# Fitting a minibinder to the surface of PAI 1

How does a binder grip a surface where many side chains are no more than a methyl group? This site on protease synthase and sporulation negative regulatory protein PAI 1, from Micrococcales, combines alanine-rich helices, loops with accessible backbone, and scattered charges. A partner has to cover the nonpolar patches while accommodating the polar groups beside them.

Target sequence: MSIPDPAVAPSAPSLRVAAPADTDDVAALAARTFALACPPTTTAEAIAEHIRTVLSPARFRAHLADPARRVVVAEVDGQTVGYTMVVAAPPADPDVAGALRLRPEIELSKVYVEAGSHGVGVARPLMAETLRIARELAGESGRDAGAGIWLGVNEHNARAIRFYERSGFRIVGTRSFRLSDAVETDHVMERALVATA

Starting minibinder, 88 residues: FKEQLAAYLLASDEVEEVIVEMRDGGKRILDVFVRLKSNDPEVLKLEANRVAALAVAFAIAENADAANVRVETADGKDVREKTYKLKD

Computed backbone of the complex, before any changes:
Amino acid sequence: MSIPDPAVAPSAPSLRVAAPADTDDVAALAARTFALACPPTTTAEAIAEHIRTVLSPARFRAHLADPARRVVVAEVDGQTVGYTMVVAAPPADPDVAGALRLRPEIELSKVYVEAGSHGVGVARPLMAETLRIARELAGESGRDAGAGIWLGVNEHNARAIRFYERSGFRIVGTRSFRLSDAVETDHVMERALVATA
Amino acid sequence: FKEQLAAYLLASDEVEEVIVEMRDGGKRILDVFVRLKSNDPEVLKLEANRVAALAVAFAIAENADAANVRVETADGKDVREKTYKLKD
Repeated sequence: MSIPDPAVAPSAPSLRVAAPADTDDVAALAARTFALACPPTTTAEAIAEHIRTVLSPARFRAHLADPARRVVVAEVDGQTVGYTMVVAAPPADPDVAGALRLRPEIELSKVYVEAGSHGVGVARPLMAETLRIARELAGESGRDAGAGIWLGVNEHNARAIRFYERSGFRIVGTRSFRLSDAVETDHVMERALVATA
Repeated sequence: FKEQLAAYLLASDEVEEVIVEMRDGGKRILDVFVRLKSNDPEVLKLEANRVAALAVAFAIAENADAANVRVETADGKDVREKTYKLKD
């Protein structure tokens, strides 16, 4: 008697490319997850300003309308619990441009998953779908087997760095920028995209 | 959302009690109250900032007009309280 097939793994979260109807849900998730990601010394005023200017519903509506961008959302039990954004554009920062080895470049500009039980098991399937969508986006803007996806991550964020390494990214350089009087340093991480079969 | 915000606030080992209410009497106002386990003024300073950050983020996400945030020490003798106007 052969050993029976193992039980099918629990369903992954529902994953899809966000539509304009998702604008308010994604913006609300972005607001909540941004505050959780900030250091404890970031003021509430700074968080409110960033949410109102960078993570607003108007900004997400524009992102969803931009043909060079894709937003991927994860849902569990009818709730949006995570999102990513990829951008098909050359990097503006010359330090990033000099570090990247693969062309054309796709930026993984946002990766956020809600904390707690609703976000358990979401990050890996969300990343897999995001990489698939990034390959499709690279094909639309240019069909080059050399396409790459890159991200910046704070050098002290060991958990995120480990997750990106397990997702096939590797550190290829650094990026520095000023935040007020402080200089922040990101690792620049990159991985190859493969053409969809 | 009120349960989720309360859970995030209670995740700190410094927090004893959390009350979250949304008032809707023409303006939508999120009220957040936290009482700490400690009387240490440095704990109050750091926790008040953390509470305010989460309160403001959730208030914006829920399209509130303002967030009222009050954080007090265990004995209630030291208080940090502020209203954050989120529209206009």

All structures and binding outcomes here are computer predictions, not measurements. Each design makes replacements in the parent, meaning the best binder so far.

## 1. Lys82Thr and Tyr84Arg

Under Lys82Thr and Tyr84Arg, predicted affinity for the target falls sharply. On the parent's fourth strand, Lys82 forms a salt bridge with target Glu45, and Tyr84 rests against target Ala44 and Glu45. The variant cannot be placed reliably on the target. Losing those contacts may be the cause, but neither replacement can be blamed individually. The parent stays.

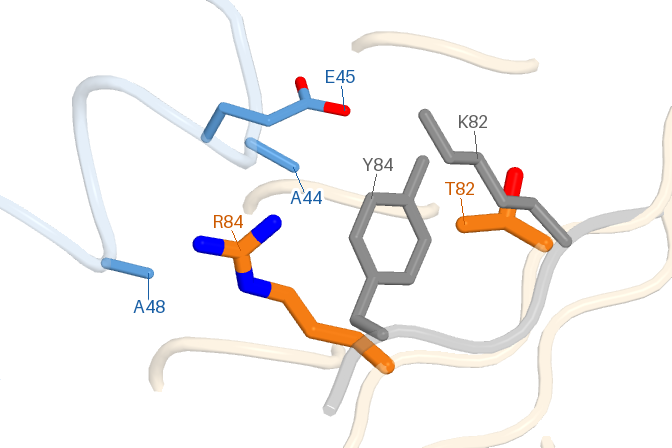
Lys82Thr and Tyr84Arg near target Ala44, Glu45 and Ala48, with old side chains gray, new ones orange and target residues blue. Each close-up shows one of several predicted models, with close polar atoms joined by dashes; a bond that most other predictions lack is treated as absent in the text.

## 2. Gln4Arg, Tyr8His, Lys37Arg and Ala57Gly

The modelled interaction of the Gln4Arg, Tyr8His, Lys37Arg and Ala57Gly variant gains strength over the parent's. In the binder's first helix, Arg4 turns a hydrogen bond with target Glu114 into a salt bridge, although it approaches the positive charge of target Arg32. His8 keeps the tyrosine's contact with target Ala115 but gives up target Leu36.

Binder loop position 37 makes no lasting contact either way, and position 57, in the second helix, only grazes the target before and after. No single replacement can take the credit, and all four are carried forward.

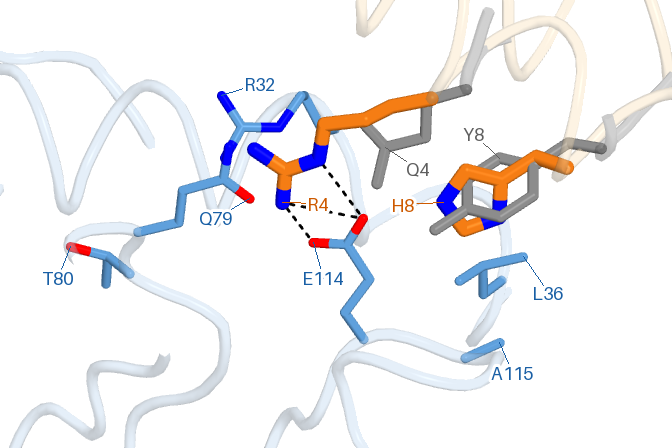
Gln4Arg and Tyr8His with target Arg32, Leu36, Glu114 and Ala115.

## 3. Leu86Tyr

If Leu86Tyr is introduced, the prediction is impaired binding. The binder's loop leucine brushes target Ala48 and Arg52, whereas the tyrosine residue makes a backbone hydrogen bond to that arginine. Binder Arg4 also gains contact with target His118. These additions do not explain the decline, and leucine is kept.

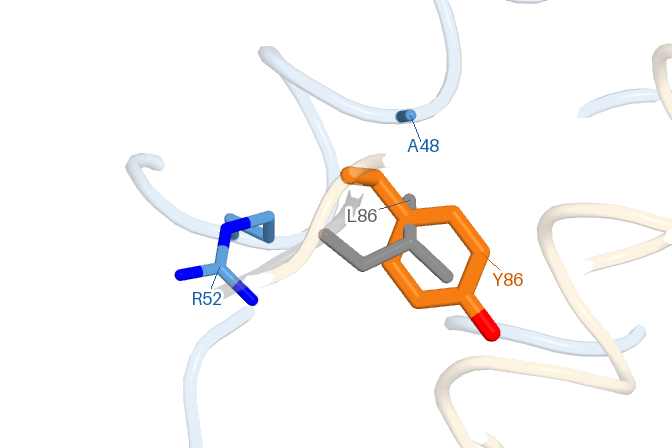
Leu86Tyr beside target Ala48 and Arg52.

## 4. Val56Met and Ala61Ser

Computed binding by the Val56Met and Ala61Ser variant trails the parent's. Both second-helix positions keep their partners: target Ala44 and Ala48 for position 56, and target Ala28 for position 61. Binder Asn49 even adds contacts with target Thr43 and Ala44. A flexible methionine may cost more to immobilize, or serine may suit a nonpolar neighbor poorly, but the effects cannot be separated. Neither is retained.

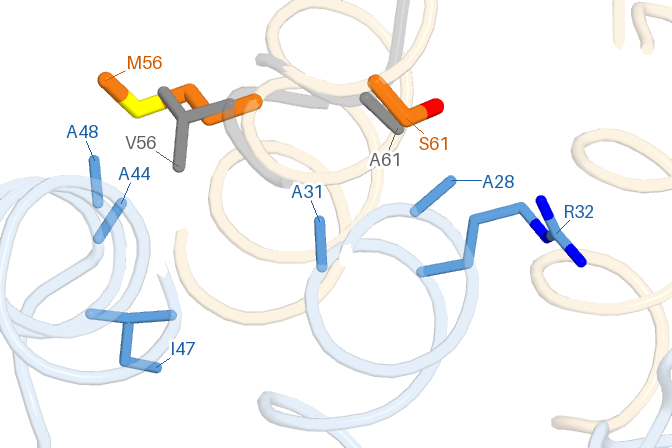
Val56Met and Ala61Ser with target Ala28, Ala44 and Ala48.

## 5. Ile60Val

With Ile60Val in place, the binder is expected to hold the target less well. The second-helix isoleucine lies against target Ala48 and Ile51, while valine meets target Ala31 and Ile51. Binder Val56 also loses its contact with target Ala44. Removing one carbon probably leaves a poorer fit between the helices, so isoleucine stays.

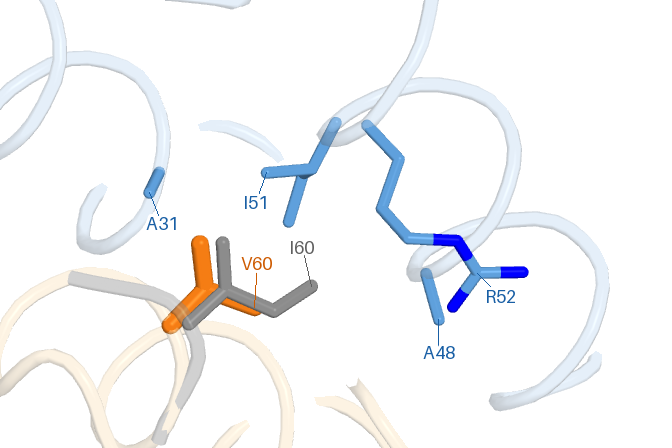
Ile60Val among target Ala31, Ala48 and Ile51.

## 6. Asn49Gln

Under Asn49Gln, predicted affinity holds about steady. From the binder's second helix, asparagine hydrogen-bonds to the backbone of target Pro40 and Thr42, whereas the longer glutamine only skims target Pro40 and Thr41. New packing elsewhere may compensate, as binder His8 meets target Leu36 and binder Val56 meets target Ile47. The parent is unchanged.

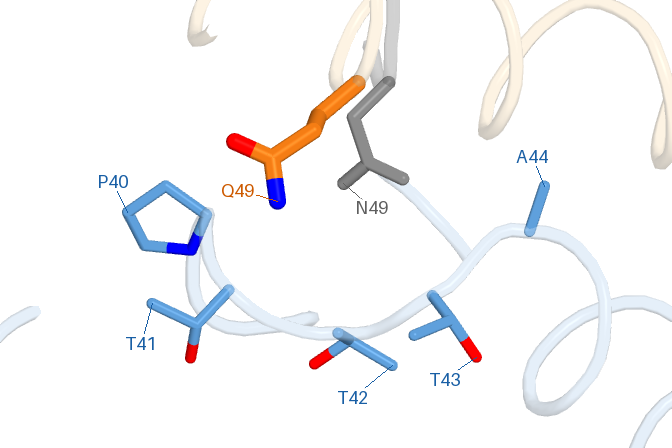
Asn49Gln beside the target stretch from Pro40 to Ala44.

## 7. Leu54Ile

The Leu54Ile variant makes a stronger modelled interaction than the parent. Leucine, in the binder's second helix, sits against target Leu36, while isoleucine makes only glancing contact with target Ala35. The replacement moves the side chain's branch nearer the backbone without changing its size, and the contacts do not account for the gain. Ile54 is carried forward.

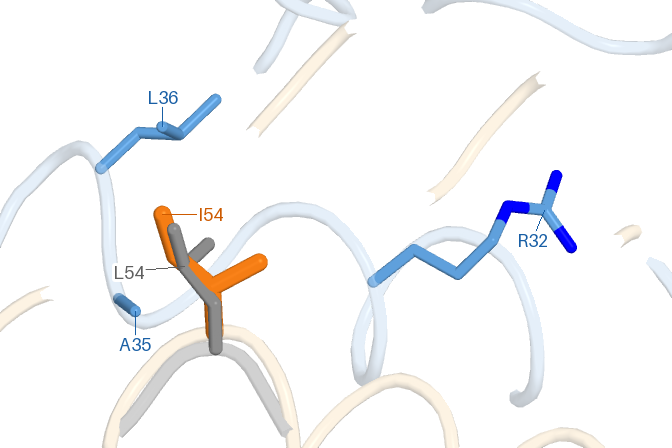
Leu54Ile near target Arg32, Ala35 and Leu36.

## 8. Arg4Lys, Ala53Ile, Ile54Leu and Phe58Ile

If Arg4Lys, Ala53Ile, Ile54Leu and Phe58Ile are introduced together, predicted binding is severely impaired. In the parent, Arg4 bonds with target Gln79 and Glu114, and Phe58 lies against target Arg32. Binder Ala53 lightly touches target Ala35, Ala44 and Ile47, and binder Ile54 grazes target Ala35.

No dependable complex emerges, so the new contacts are unknown. Crowding at binder position 53 or loss of the aromatic ring at 58 could add to the cost of restoring Leu54. All four are discarded.

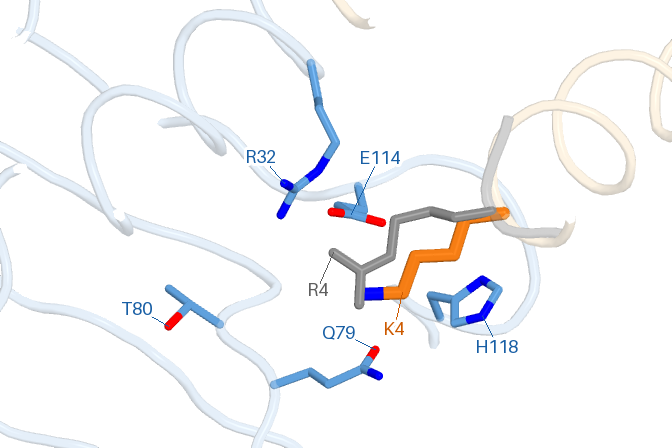
Arg4Lys, laid onto the parent's pose, with target Arg32, Gln79 and Glu114.

## 9. Ile54Trp

Computed binding by the Ile54Trp variant falls behind the parent's. Where isoleucine hardly reaches target Ala35, tryptophan presses against target Ala35 and Leu36. Binder Val56 and Ala61 also gain contacts with target Ile47 and Arg32, respectively. Both leucine and tryptophan thus touch more than isoleucine yet fare worse, suggesting that the extent of contact does not govern this position. Isoleucine remains.

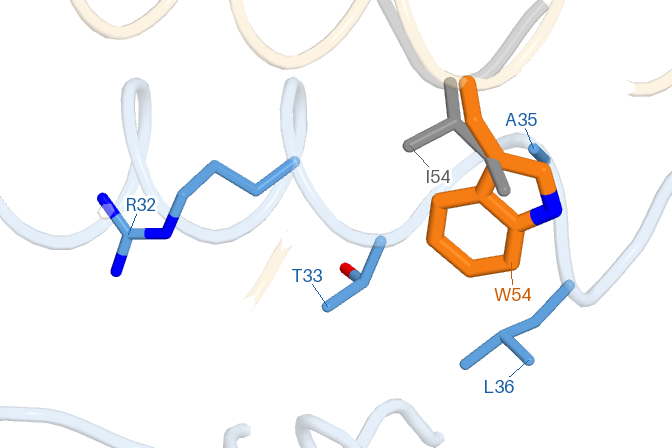
Ile54Trp with target Arg32, Ala35 and Leu36.

## 10. Phe1Met and Asp78Thr

With Phe1Met and Asp78Thr in place, the binder is expected to bind better. Neither loop position has a persistent target contact before or after. Packing appears elsewhere, with binder Leu46, Ile54 and Val56 meeting target Pro40, Leu36 and Ile47, respectively. The benefit may therefore be indirect, through the seating of the second helix, and cannot be assigned to either replacement. Both enter the parent.

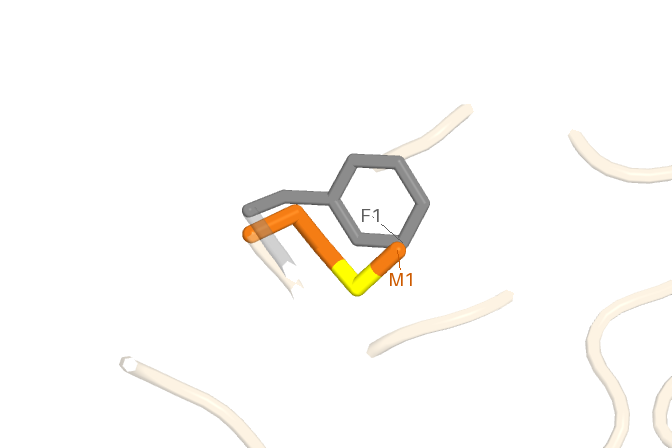
Phe1Met, with no target residue close enough to be drawn.

## 11. Leu46Trp, Asn49Ser, Phe58Asp and Ala61Tyr

Under Leu46Trp, Asn49Ser, Phe58Asp and Ala61Tyr, predicted affinity drops steeply. Early in the parent's second helix, Leu46 covers target Pro40 and Asn49 bonds to the target's loop backbone. Farther along, binder Phe58 meets target Arg32, and binder Ala61 meets target Ala28 and Arg32.

The variant has no trustworthy bound arrangement. Although aspartate could in principle pair with arginine, enlarging two contact residues while shrinking two others probably spoils the fit. The parent stands.

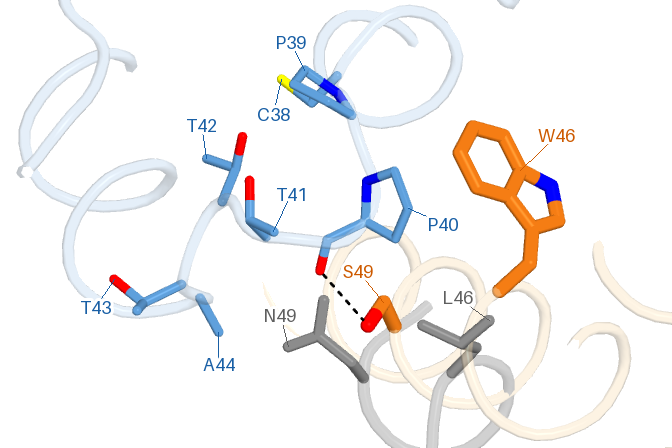
Leu46Trp and Asn49Ser beside the target stretch from Cys38 to Ala44.

## 12. Arg4Trp and Ala53Ser

The modelled interaction of the Arg4Trp and Ala53Ser variant loses strength against the parent's. Tryptophan lies against target Arg32, Leu36 and Glu114 and hydrogen-bonds to the glutamate, but lacks arginine's salt bridge and its contacts with target Gln79 and His118. Serine turns alanine's light touch into hydrogen bonds with the backbone of target Thr42 and Ala44.

Meanwhile, binder His8 loses target Glu114, and binder Val56 loses target Ala44. These losses may outweigh the gains, whichever replacement causes them. Neither is kept.

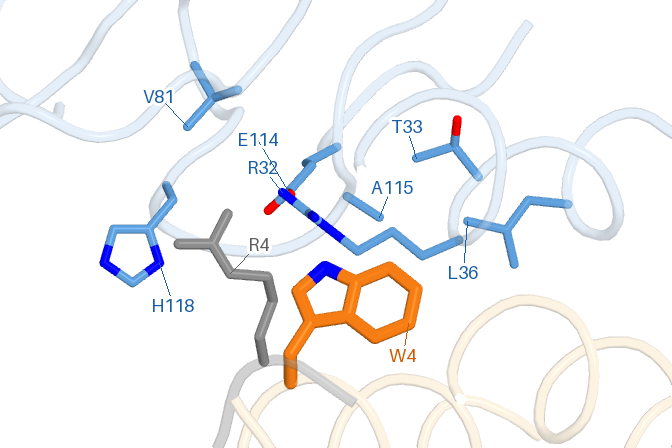
Arg4Trp among target Arg32, Leu36, Glu114 and His118.

## 13. Glu3Asp and Ala52Ile

Introducing Glu3Asp and Ala52Ile impairs predicted binding. Either acid at binder position 3, in the first helix, only brushes target His118. In the second helix, isoleucine settles against target Ala44, which alanine scarcely reaches. However, binder Asn49 loses its bond to target Thr42, and binder Val56 leaves target Ala44 and Ile47. The added bulk may prop the surfaces apart, though it is not tested alone. Both replacements are dropped.

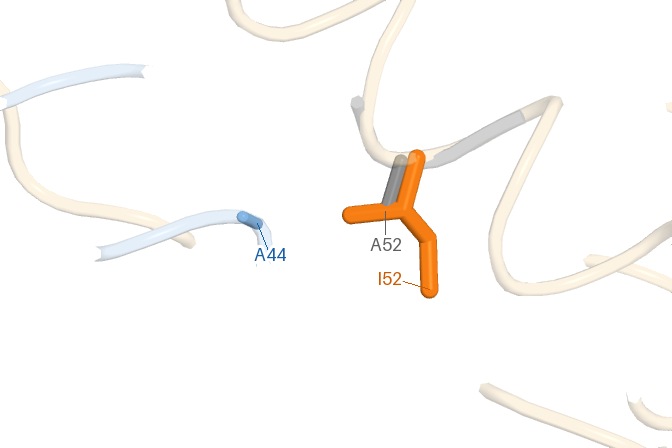
Ala52Ile beside target Ala44.

## 14. Ala7Glu

Computed binding by the Ala7Glu variant resembles the parent's. The first-helix alanine skims target Ala115, Gly116 and His118. Glutamate hydrogen-bonds to the backbone and side chain of target Ser117, while binder Val56 loses contact with target Ile47. That loss, or the cost of stripping water from a carboxylate, may cancel the new bonds. Alanine stays.

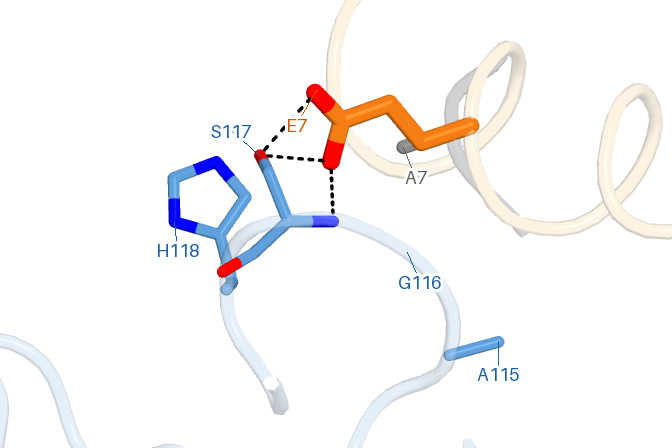
Ala7Glu with target Ala115, Gly116, Ser117 and His118.

## 15. Arg4Leu

With Arg4Leu in place, the binder is expected to bind about equally well. Leucine preserves the packing against target Arg32, Glu114 and His118, but gives up the salt bridge and the hydrogen bond to target Gln79. It also removes a positive charge near target Arg32, so relief from repulsion may balance the lost attraction. The parent keeps arginine.

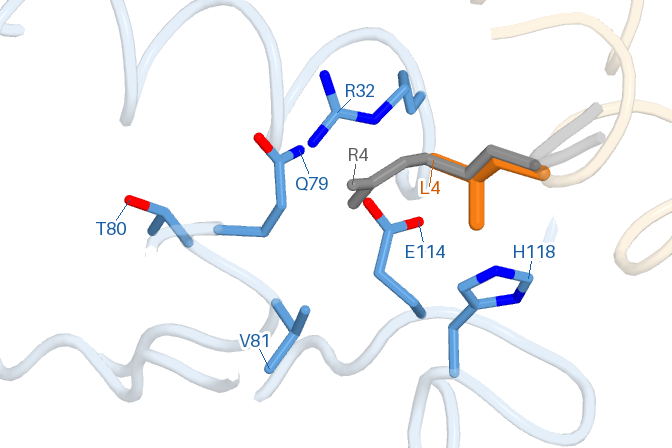
Arg4Leu among target Arg32, Gln79, Glu114 and His118.

## 16. Arg4Lys

Under Arg4Lys, predicted affinity is essentially unchanged. Lysine retains the salt bridge to target Glu114, the contact with target His118 and the like charge near target Arg32. It no longer packs against that arginine or bonds to target Gln79, apparently at little cost. This suggests that lysine alone does not explain the large loss in design 8. Arginine is retained.

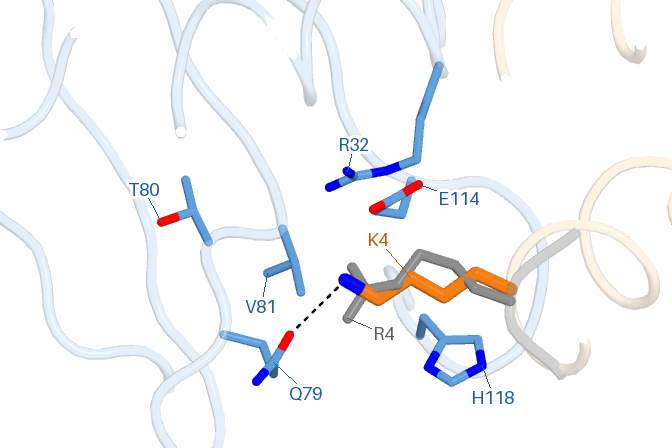
Arg4Lys among target Arg32, Gln79, Glu114 and His118.

## What the predictions favor

Design 10 is the best overall, with far better predicted binding than the start and a confidently modelled interface. It carries Phe1Met, Gln4Arg, Tyr8His, Lys37Arg, Leu54Ile, Ala57Gly and Asp78Thr.

Final sequence: MKERLAAHLLASDEVEEVIVEMRDGGKRILDVFVRLRSNDPEVLKLEANRVAAIAVGFAIAENADAANVRVETADGKTVREKTYKLKD

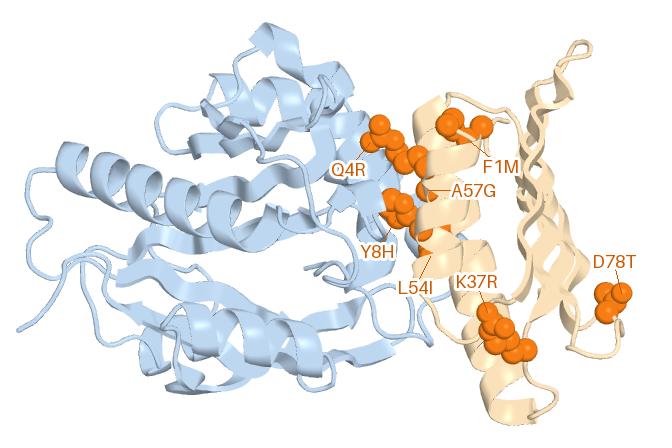
The final complex, with the target pale blue, the binder pale orange and side chains that differ from the start as orange spheres.

The predictions favor a largely nonpolar face on the binder's second helix. Ile54 meets target Leu36, and Ile60 meets target Ala48 and Ile51; single replacements support isoleucine at both positions. Binder Val56 covers target Ala44, Ile47 and Ala48, while binder Leu46 covers target Pro40. The binder's aromatic Phe58 and small Ala61 lie against target Arg32. These last four positions are varied only in combinations, so their individual needs are less certain.

Polar contacts flank this face. Binder position 4 accepts arginine, lysine or leucine, all of which pack against target Glu114 and His118, and binder His8 bonds to target Glu114 and Ala115. Either amide side chain serves at binder position 49, beside the target loop. Binder Lys82 and Tyr84, facing target Glu45, are best preserved as a pair.

The predictions discourage tryptophan at binder position 54, valine at 60 and tyrosine at 86. More tentatively, they discourage added bulk at 52, 53, 56 or 61 and loss of the ring at 58. On this alanine-rich surface, they favor preserving the fit of the whole helix over adding a local contact.